Fitting a nanobody to the helical face of a rubrerythrin domain

The surface this nanobody covers belongs to the diiron-binding domain of a rubrerythrin domain-containing protein from Bacillota. It is mostly helical, with aromatic and aliphatic side chains lying among charged ones. The structures and binding effects described here may be plausible, but all are computed and none is measured.

The target sequence is MRRLTQKDLMNNAFKLAVEREERYTSKYFYWSKRVRDKDLTALFGDFAVASRSRVAKIKQEMNKFNIK

The starting nanobody is QVQLVESGGGLVQAGGSLRLSCAASGFLYEVIIMAWYRQAPGKEREWVAAITVATGTTRYADSVKGRFTISRDNAKNTVYLQMNSLKPEDTAVYYCNVLEEDPDDGLEEYWGQGTQVTVSA

The predicted pose of the binder on its target:
């Protein structure tokens, strides 16, 4: 290994975490619009908002480490 | 076949604690949400708490915030409801609920048979 290889693994992990969380954000919004149960609609809405907040947090951490 | 097996209900005095468990098995696809609902005599079923499987994000009904904690065992697909500071108003049949994603981005919903929780004054 070189130090660049360890940094490349960290960069990759952050990018994968963002992609995964963005996918869940989209799925939660999609399901919130398709279910008829008001409790499920509210739950998926809450989870979508929470998931979107986690994306913002991960992106803030990526900026601290100059990961793009 | 999907099976949901609830346990941990019973009779407890006000101020007491109970821990409910729901062992879930038999899913073909990704489990998305595990949740607890309850139904008191003469009332509609109400949502109590939910947890996402992917990240462990939790949500609670206002009536139980600070008293109940939902958690899960990742290795066993088991969800728990720790109920503290129980009140007579918490008396209900508690149901485990699981949402499974199907291949077409739909949702399949499963319910347990319920476990009785009775809180005496």
């Amino acid at each position: 290994m070189r130090r660049l290889t360890q940094k490349d693994l960290m960069n990759n992990a952050f990018k994968l975490a963002v992609e995964r969380e963005e996918r869940y954000t989209s799925k939660y919004f999609y399901w919130s619009k398709r279910v008829r149960d008001k409790d499920l609609t509210a739950l998926f809405g809450d989870f979508a908002v929470a998931s979107r907040s986690r994306v913002a947090k991960i992106k803030q951490e990526m900026n601290k480490f100059n990961i793009k | 076949q999907v099976q949901l097996v609830e346990s941990g209900g019973g009779l407890v005095q006000a101020g007491g604690s109970l821990r409910l468990s729901c062992a879930a098995s038999g899913f073909l696809y990704e489990v998305i949400i595990m949740a607890w609902y309850r139904q008191a005599p003469g009332k509609e079923r109400e949502w109590v708490a939910a947890i996402t499987v992917a990240t462990g994000t939790t949500r609670y009904a206002d009536s139980v915030k600070g008293r109940f904690t939902i958690s899960r065992d990742n290795a066993k697909n088991t969800v728990y409801l720790q109920m503290n500071s129980l009140k007579p108003e918490d008396t209900a049949v508690y149901y485990c609920n699981v949402l499974e994603e199907d291949p077409d981005d739909g949702l399949e919903e499963y319910w347990g048979q319920g476990t009785q929780v009775t809180v005496s004054a």

Residues are numbered sequentially along each chain, without an antibody numbering scheme. All three binding loops, CDR1 to CDR3, touch the target, as does the nanobody's framework residue Trp47. Each round makes one mutation in the nanobody and compares the result with the parent, the best design so far.

Round 1 puts tyrosine in place of Ile33 in CDR1, and is predicted to impair binding severely. The isoleucine rests against the target's Phe44 and Phe47, whereas the mutant has no reliable modelled position on the target. A long ring with a polar tip probably fits poorly where a compact hydrocarbon sits.

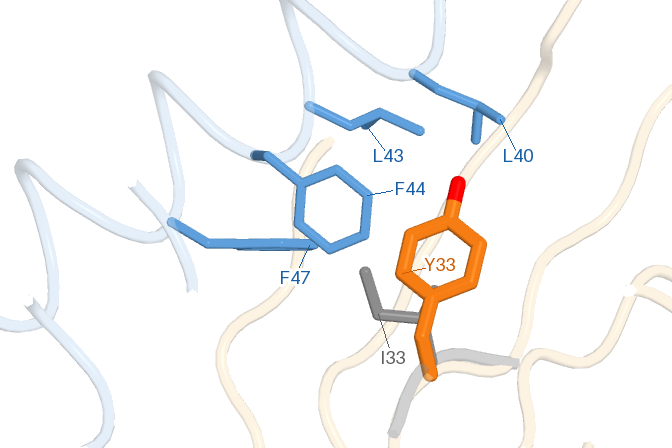
Tyrosine in place of Ile33, laid onto the parent's pose near target Leu40, Leu43, Phe44 and Phe47, with the old side chain gray, the new one orange and target residues blue. Each close-up shows one of several predicted models, with close polar atoms joined by dashes; the text counts only contacts that most of the models share.

In round 2, glutamate in place of Leu107 in CDR3 is predicted to destabilize the complex greatly. Leucine lies against the target's Trp31 and Phe44, and with glutamate no dependable arrangement emerges. A carboxylate is costly to strip of water, and these rings offer no opposite charge in return.

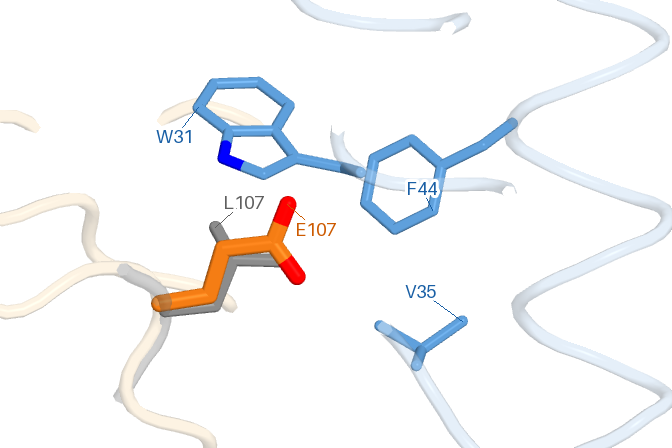
Glutamate in place of Leu107, laid onto the parent's pose beside target Trp31, Val35 and Phe44.

Methionine in place of Ala50 in CDR2, the mutation of round 3, is predicted to impair binding sharply. The alanine's methyl group meets the target's Leu43, while the mutant cannot be placed with confidence. Both side chains are nonpolar, so lack of room is the likely difficulty.

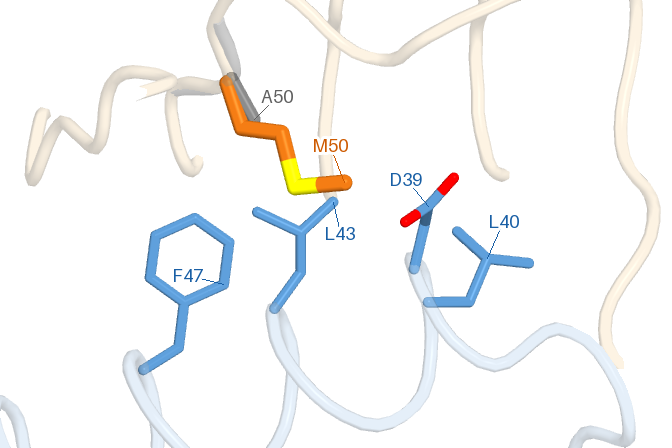
Methionine in place of Ala50, laid onto the parent's pose near target Asp39, Leu40, Leu43 and Phe47.

Round 4 tries proline in place of Leu107, which is predicted to destabilize the complex severely. The docking becomes uncertain. Proline probably lacks leucine's reach toward the target's Trp31 and Phe44, and its ring may also distort the loop.

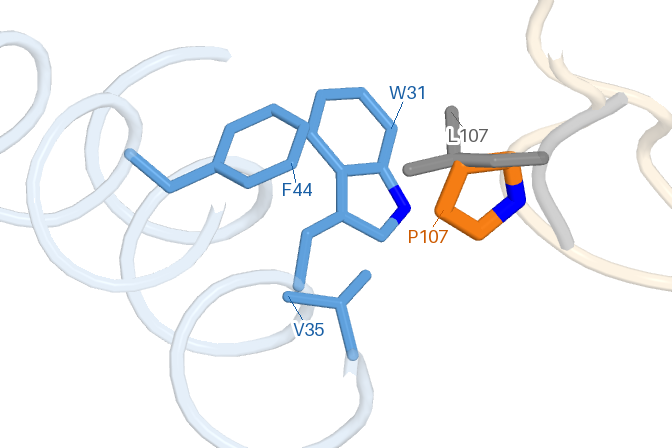
Proline in place of Leu107, with target Trp31, Val35 and Phe44.

With valine in place of Ile51 in CDR2, round 5 is predicted to leave binding essentially unchanged. Neither side chain makes lasting contact with the target. The nanobody's Thr55 loses its hydrogen bond to the target's Arg54, at no evident cost, and the parent is retained.

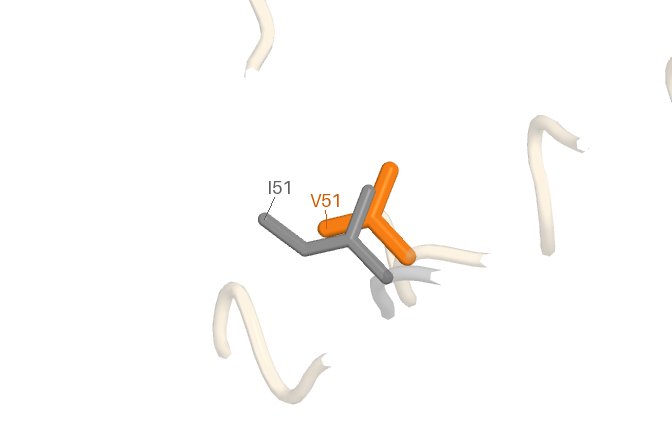
Valine in place of Ile51, with no target residue close enough to be drawn.

Round 6 places glycine at the site of Glu101 in CDR3, and the mutation is predicted to impair binding. Glutamate forms a salt bridge with the target's Lys27 and leans on its Trp31. Glycine can do neither and may loosen the loop, which could explain why the mutant's placement is unreliable.

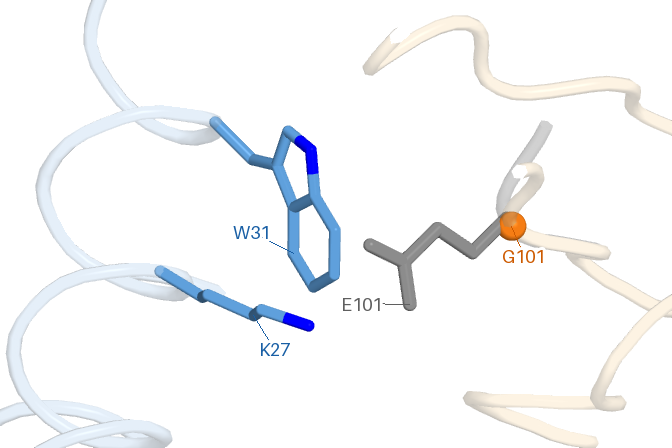
Glycine in place of Glu101, laid onto the parent's pose beside target Lys27 and Trp31.

Alanine in place of Ile33 is predicted to destabilize the complex in round 7. No trustworthy binding geometry is found, and a methyl group is probably too short to cover the target's Phe44 and Phe47. Taken with the tyrosine result, this suggests that the site prefers an intermediate size.

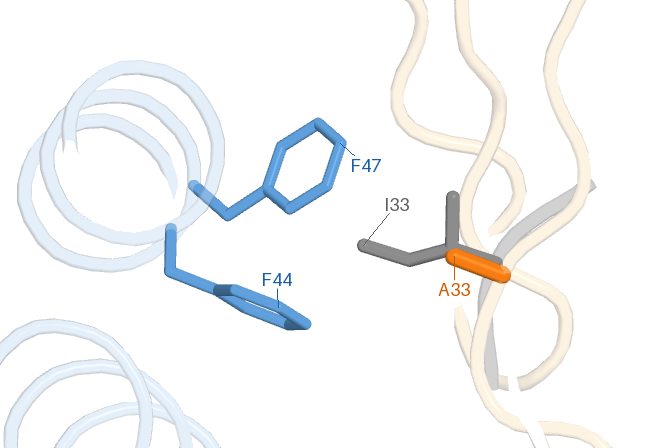
Alanine in place of Ile33, with target Phe44 and Phe47.

In round 8, asparagine in place of Thr55 in CDR2 is predicted to improve binding. Threonine touches and hydrogen bonds to the target's Arg54. Asparagine stays against that arginine but bonds to the target's Glu21 instead, and the backbone of the nanobody's Ala54 gains a hydrogen bond to the target's Arg20. An amide, able both to donate and to accept hydrogen bonds, seems well suited to this patch of mixed charge. The mutant becomes the parent.

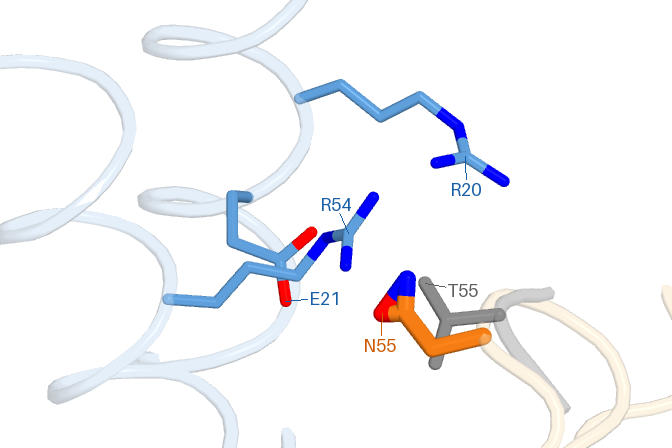
Asparagine in place of Thr55, with target Arg20, Glu21 and Arg54.

Round 9, with glycine in place of Ala54 in CDR2, is predicted to have little effect on the stability of the complex. Alanine touches the target's Tyr24 and bonds through its backbone to Arg20, whereas glycine makes a backbone hydrogen bond to Tyr24. Other contacts shift: the nanobody's Glu30 trades a hydrogen bond to the target's Tyr24 for a salt bridge with Lys27, and its Ile32 moves from the target's Trp31 to Phe44. Gains and losses appear to cancel, and alanine stays.

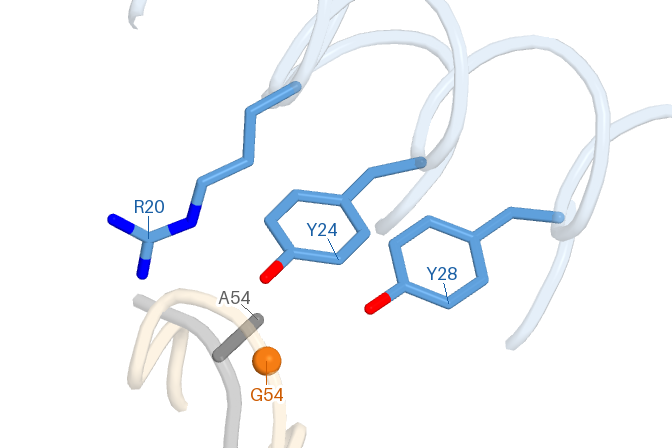
Glycine in place of Ala54, with target Arg20, Tyr24 and Tyr28.

Phenylalanine in place of Ile32 in CDR1 follows in round 10 and is predicted to impair binding. Isoleucine touches the target's Trp31, while the new ring also reaches Tyr24, Lys27, Tyr28 and Phe44. However, the nanobody's Asp105 loses its backbone hydrogen bond to Trp31, and its Glu101 exchanges packing on that ring for a hydrogen bond. The contacts do not clearly explain the result, though crowding is possible. Touching more residues need not mean fitting better.

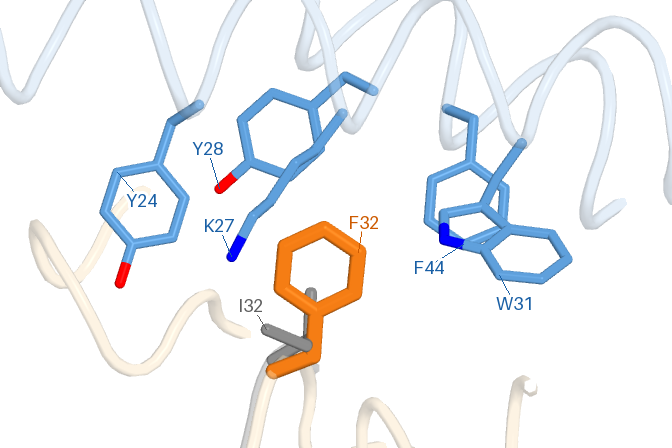
Phenylalanine in place of Ile32, with target Tyr24, Lys27, Tyr28, Trp31 and Phe44.

Round 11 introduces serine in place of Thr52 in CDR2, which is predicted to stabilize the complex greatly. Both residues touch the target's Phe47, but serine adds a hydrogen bond to Tyr28. The nanobody's Glu30 gains salt bridges with the target's Arg23 and Lys27, and its Ile32 shifts from Trp31 to Tyr24. The nanobody also gives up the contact of Trp47 with the target's Asp39 and the bond from Asp105 to the target's Trp31. Removing a methyl group apparently lets the loops settle into a better position. Serine is carried forward alongside Asn55.

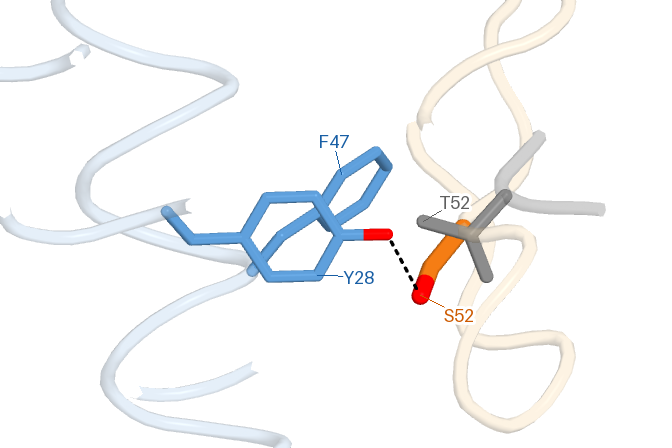
Serine in place of Thr52, with target Tyr28 and Phe47.

In round 12, aspartate in place of Ser52 is predicted to impair binding severely. Like serine, it bonds to the target's Tyr28 and touches Phe47. Yet the nanobody's Glu30 loses its salt bridges and its packing on the target's Tyr24, and the contacts given up in round 11 return. The hydrogen bond alone is evidently insufficient, and a larger, charged group between aromatic rings probably disfavors the closer fit.

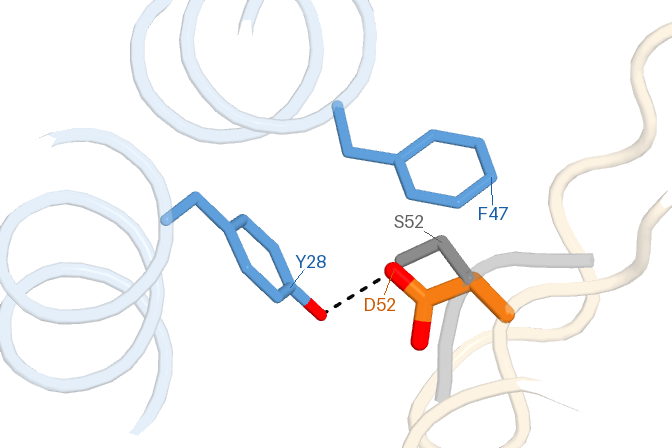
Aspartate in place of Ser52, with target Tyr28 and Phe47.

Arginine in place of Ile32, in round 13, is predicted to destabilize the complex markedly. In this parent the isoleucine lies against the target's Tyr24 and Phe44, with a backbone hydrogen bond to Tyr28. The mutant finds no convincing position, perhaps because it brings bulk and positive charge close to the target's Arg23 and Lys27.

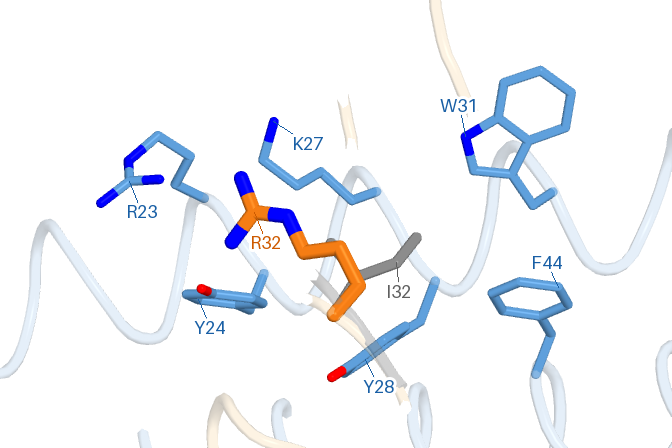
Arginine in place of Ile32, laid onto the parent's pose among target Arg23, Tyr24, Lys27, Tyr28, Trp31 and Phe44.

Round 14 tests tyrosine in place of Glu30 in CDR1, and is predicted to impair binding greatly. Glutamate pairs with the target's Arg23 and Lys27, and both touches and hydrogen bonds to Tyr24. A neutral ring cannot form those salt bridges, a likely reason that the mutant's placement is uncertain.

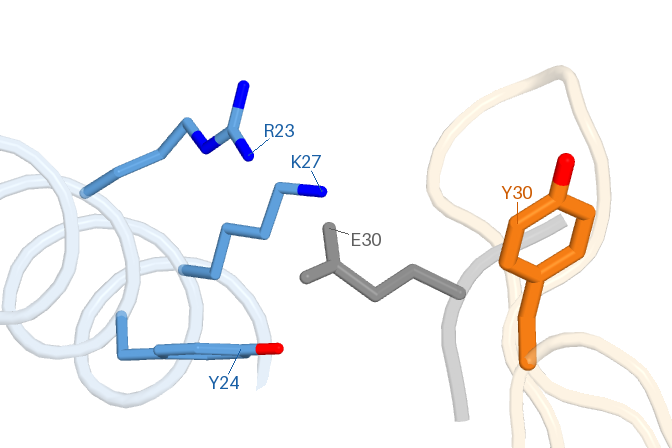
Tyrosine in place of Glu30, with target Arg23, Tyr24 and Lys27.

With isoleucine in place of Ser52, round 15 is predicted to destabilize the complex sharply. No reliable model of the bound state results. Isoleucine has no hydroxyl to offer the target's Tyr28 and needs more room beside Phe47. Threonine, aspartate and isoleucine all exceed serine in size, which suggests a tight space.

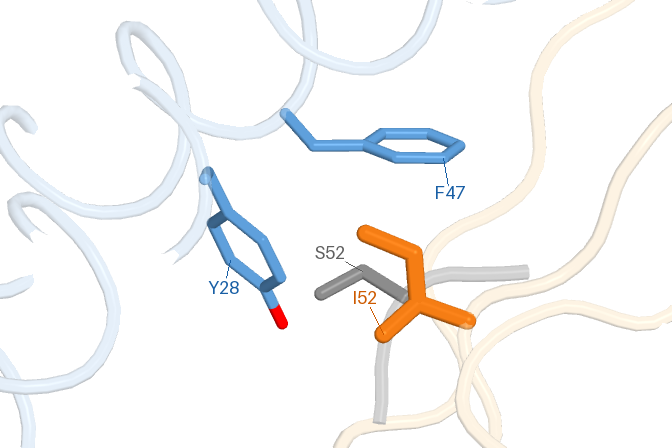
Isoleucine in place of Ser52, with target Tyr28 and Phe47.

In round 16, serine in place of Leu107 is predicted to impair binding severely. The docking is again doubtful, and a short polar side chain presumably leaves the target's Trp31 and Phe44 poorly covered. Glutamate, proline and serine differ widely, but each lacks leucine's projecting, branched hydrocarbon end.

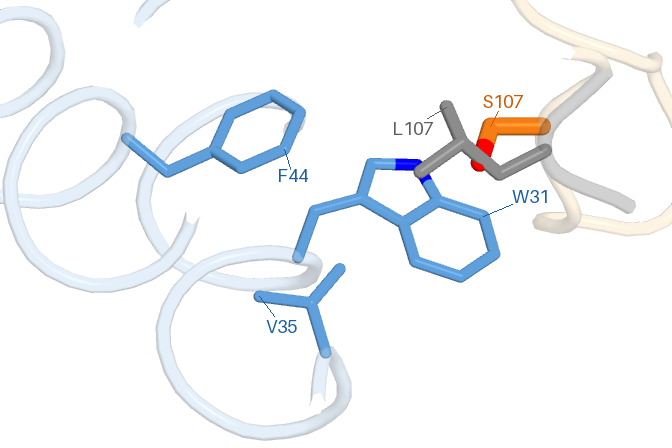
Serine in place of Leu107, laid onto the parent's pose beside target Trp31, Val35 and Phe44.

Leucine in place of Ile32 is predicted to stabilize the complex in round 17. It keeps the contacts with the target's Tyr24 and Phe44 and the backbone bond to Tyr28, and also reaches Lys27. The nanobody's Glu30 now rests against that lysine too, though it loses its hydrogen bond to Tyr24. Branching farther from the backbone may improve the fit without the bulk of phenylalanine or the charge of arginine. This mutant becomes the parent.

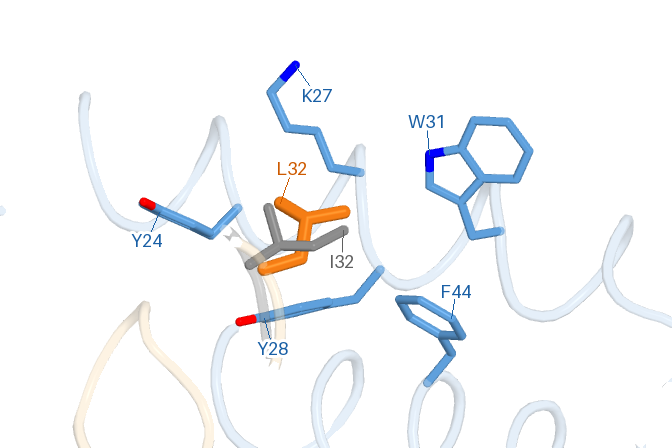
Leucine in place of Ile32, with target Tyr24, Lys27, Tyr28, Trp31 and Phe44.

Round 18 returns to tyrosine in place of Ile33, now in the current parent, and is predicted to impair binding. This time the mutant can be modelled on the target. The ring keeps isoleucine's contact with the target's Phe47 and reaches Leu40 and Leu43, but leaves Phe44. The nanobody's Ala50 and Arg59 lose touch with Phe47, and its Ala54 loses a backbone bond to the target's Tyr28. The larger side chain seems to displace CDR2, and isoleucine stays.

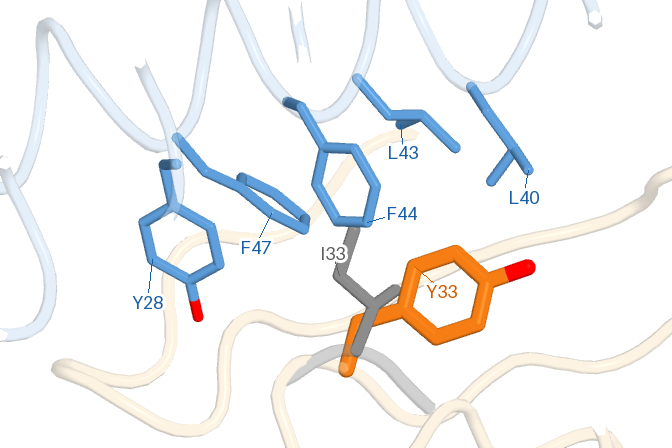
Tyrosine in place of Ile33, with target Tyr28, Leu40, Leu43, Phe44 and Phe47.

The best design overall is that of round 17, which combines Leu32, Ser52 and Asn55. It is predicted to bind far better than the starting nanobody, and its interface is modelled with confidence.

The final sequence is QVQLVESGGGLVQAGGSLRLSCAASGFLYEVLIMAWYRQAPGKEREWVAAISVANGTTRYADSVKGRFTISRDNAKNTVYLQMNSLKPEDTAVYYCNVLEEDPDDGLEEYWGQGTQVTVSA

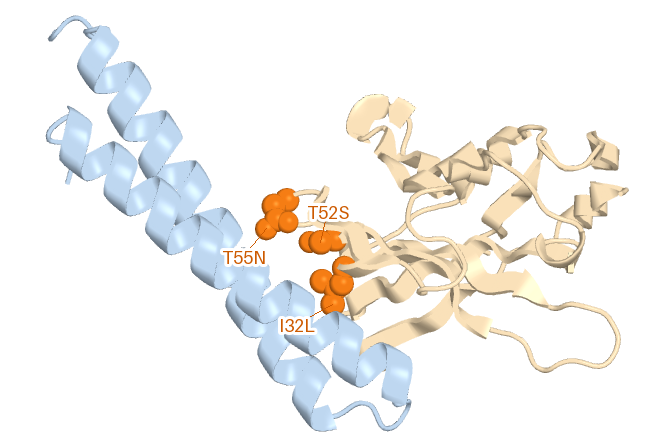
The final complex, with the target pale blue, the nanobody pale orange and the side chains that differ from the start as orange spheres.

For this target, the predictions favor a close nonpolar fit bordered by polar partners. The target's Tyr24, Trp31, Phe44 and Phe47 are best covered by medium-sized aliphatic side chains, namely the nanobody's Leu32, Ile33 and Leu107. Small residues are favored in CDR2, with Ala50 against the target's Leu43 and Phe47, and Ser52 offering a hydroxyl to its Tyr28. At the edges, the nanobody's Glu30 and Glu101 answer the positive charge of the target's Arg23 and Lys27, and its Asn55 supplies an amide near the target's Glu21 and Arg54. Positions 51 and 54 of the nanobody tolerate the small trims tried. The predictions argue against aromatic rings at 32 or 33, added bulk at 50 or 52, charge at 32, 52 or 107, shorter side chains at 33 or 107, and the loss of either glutamate.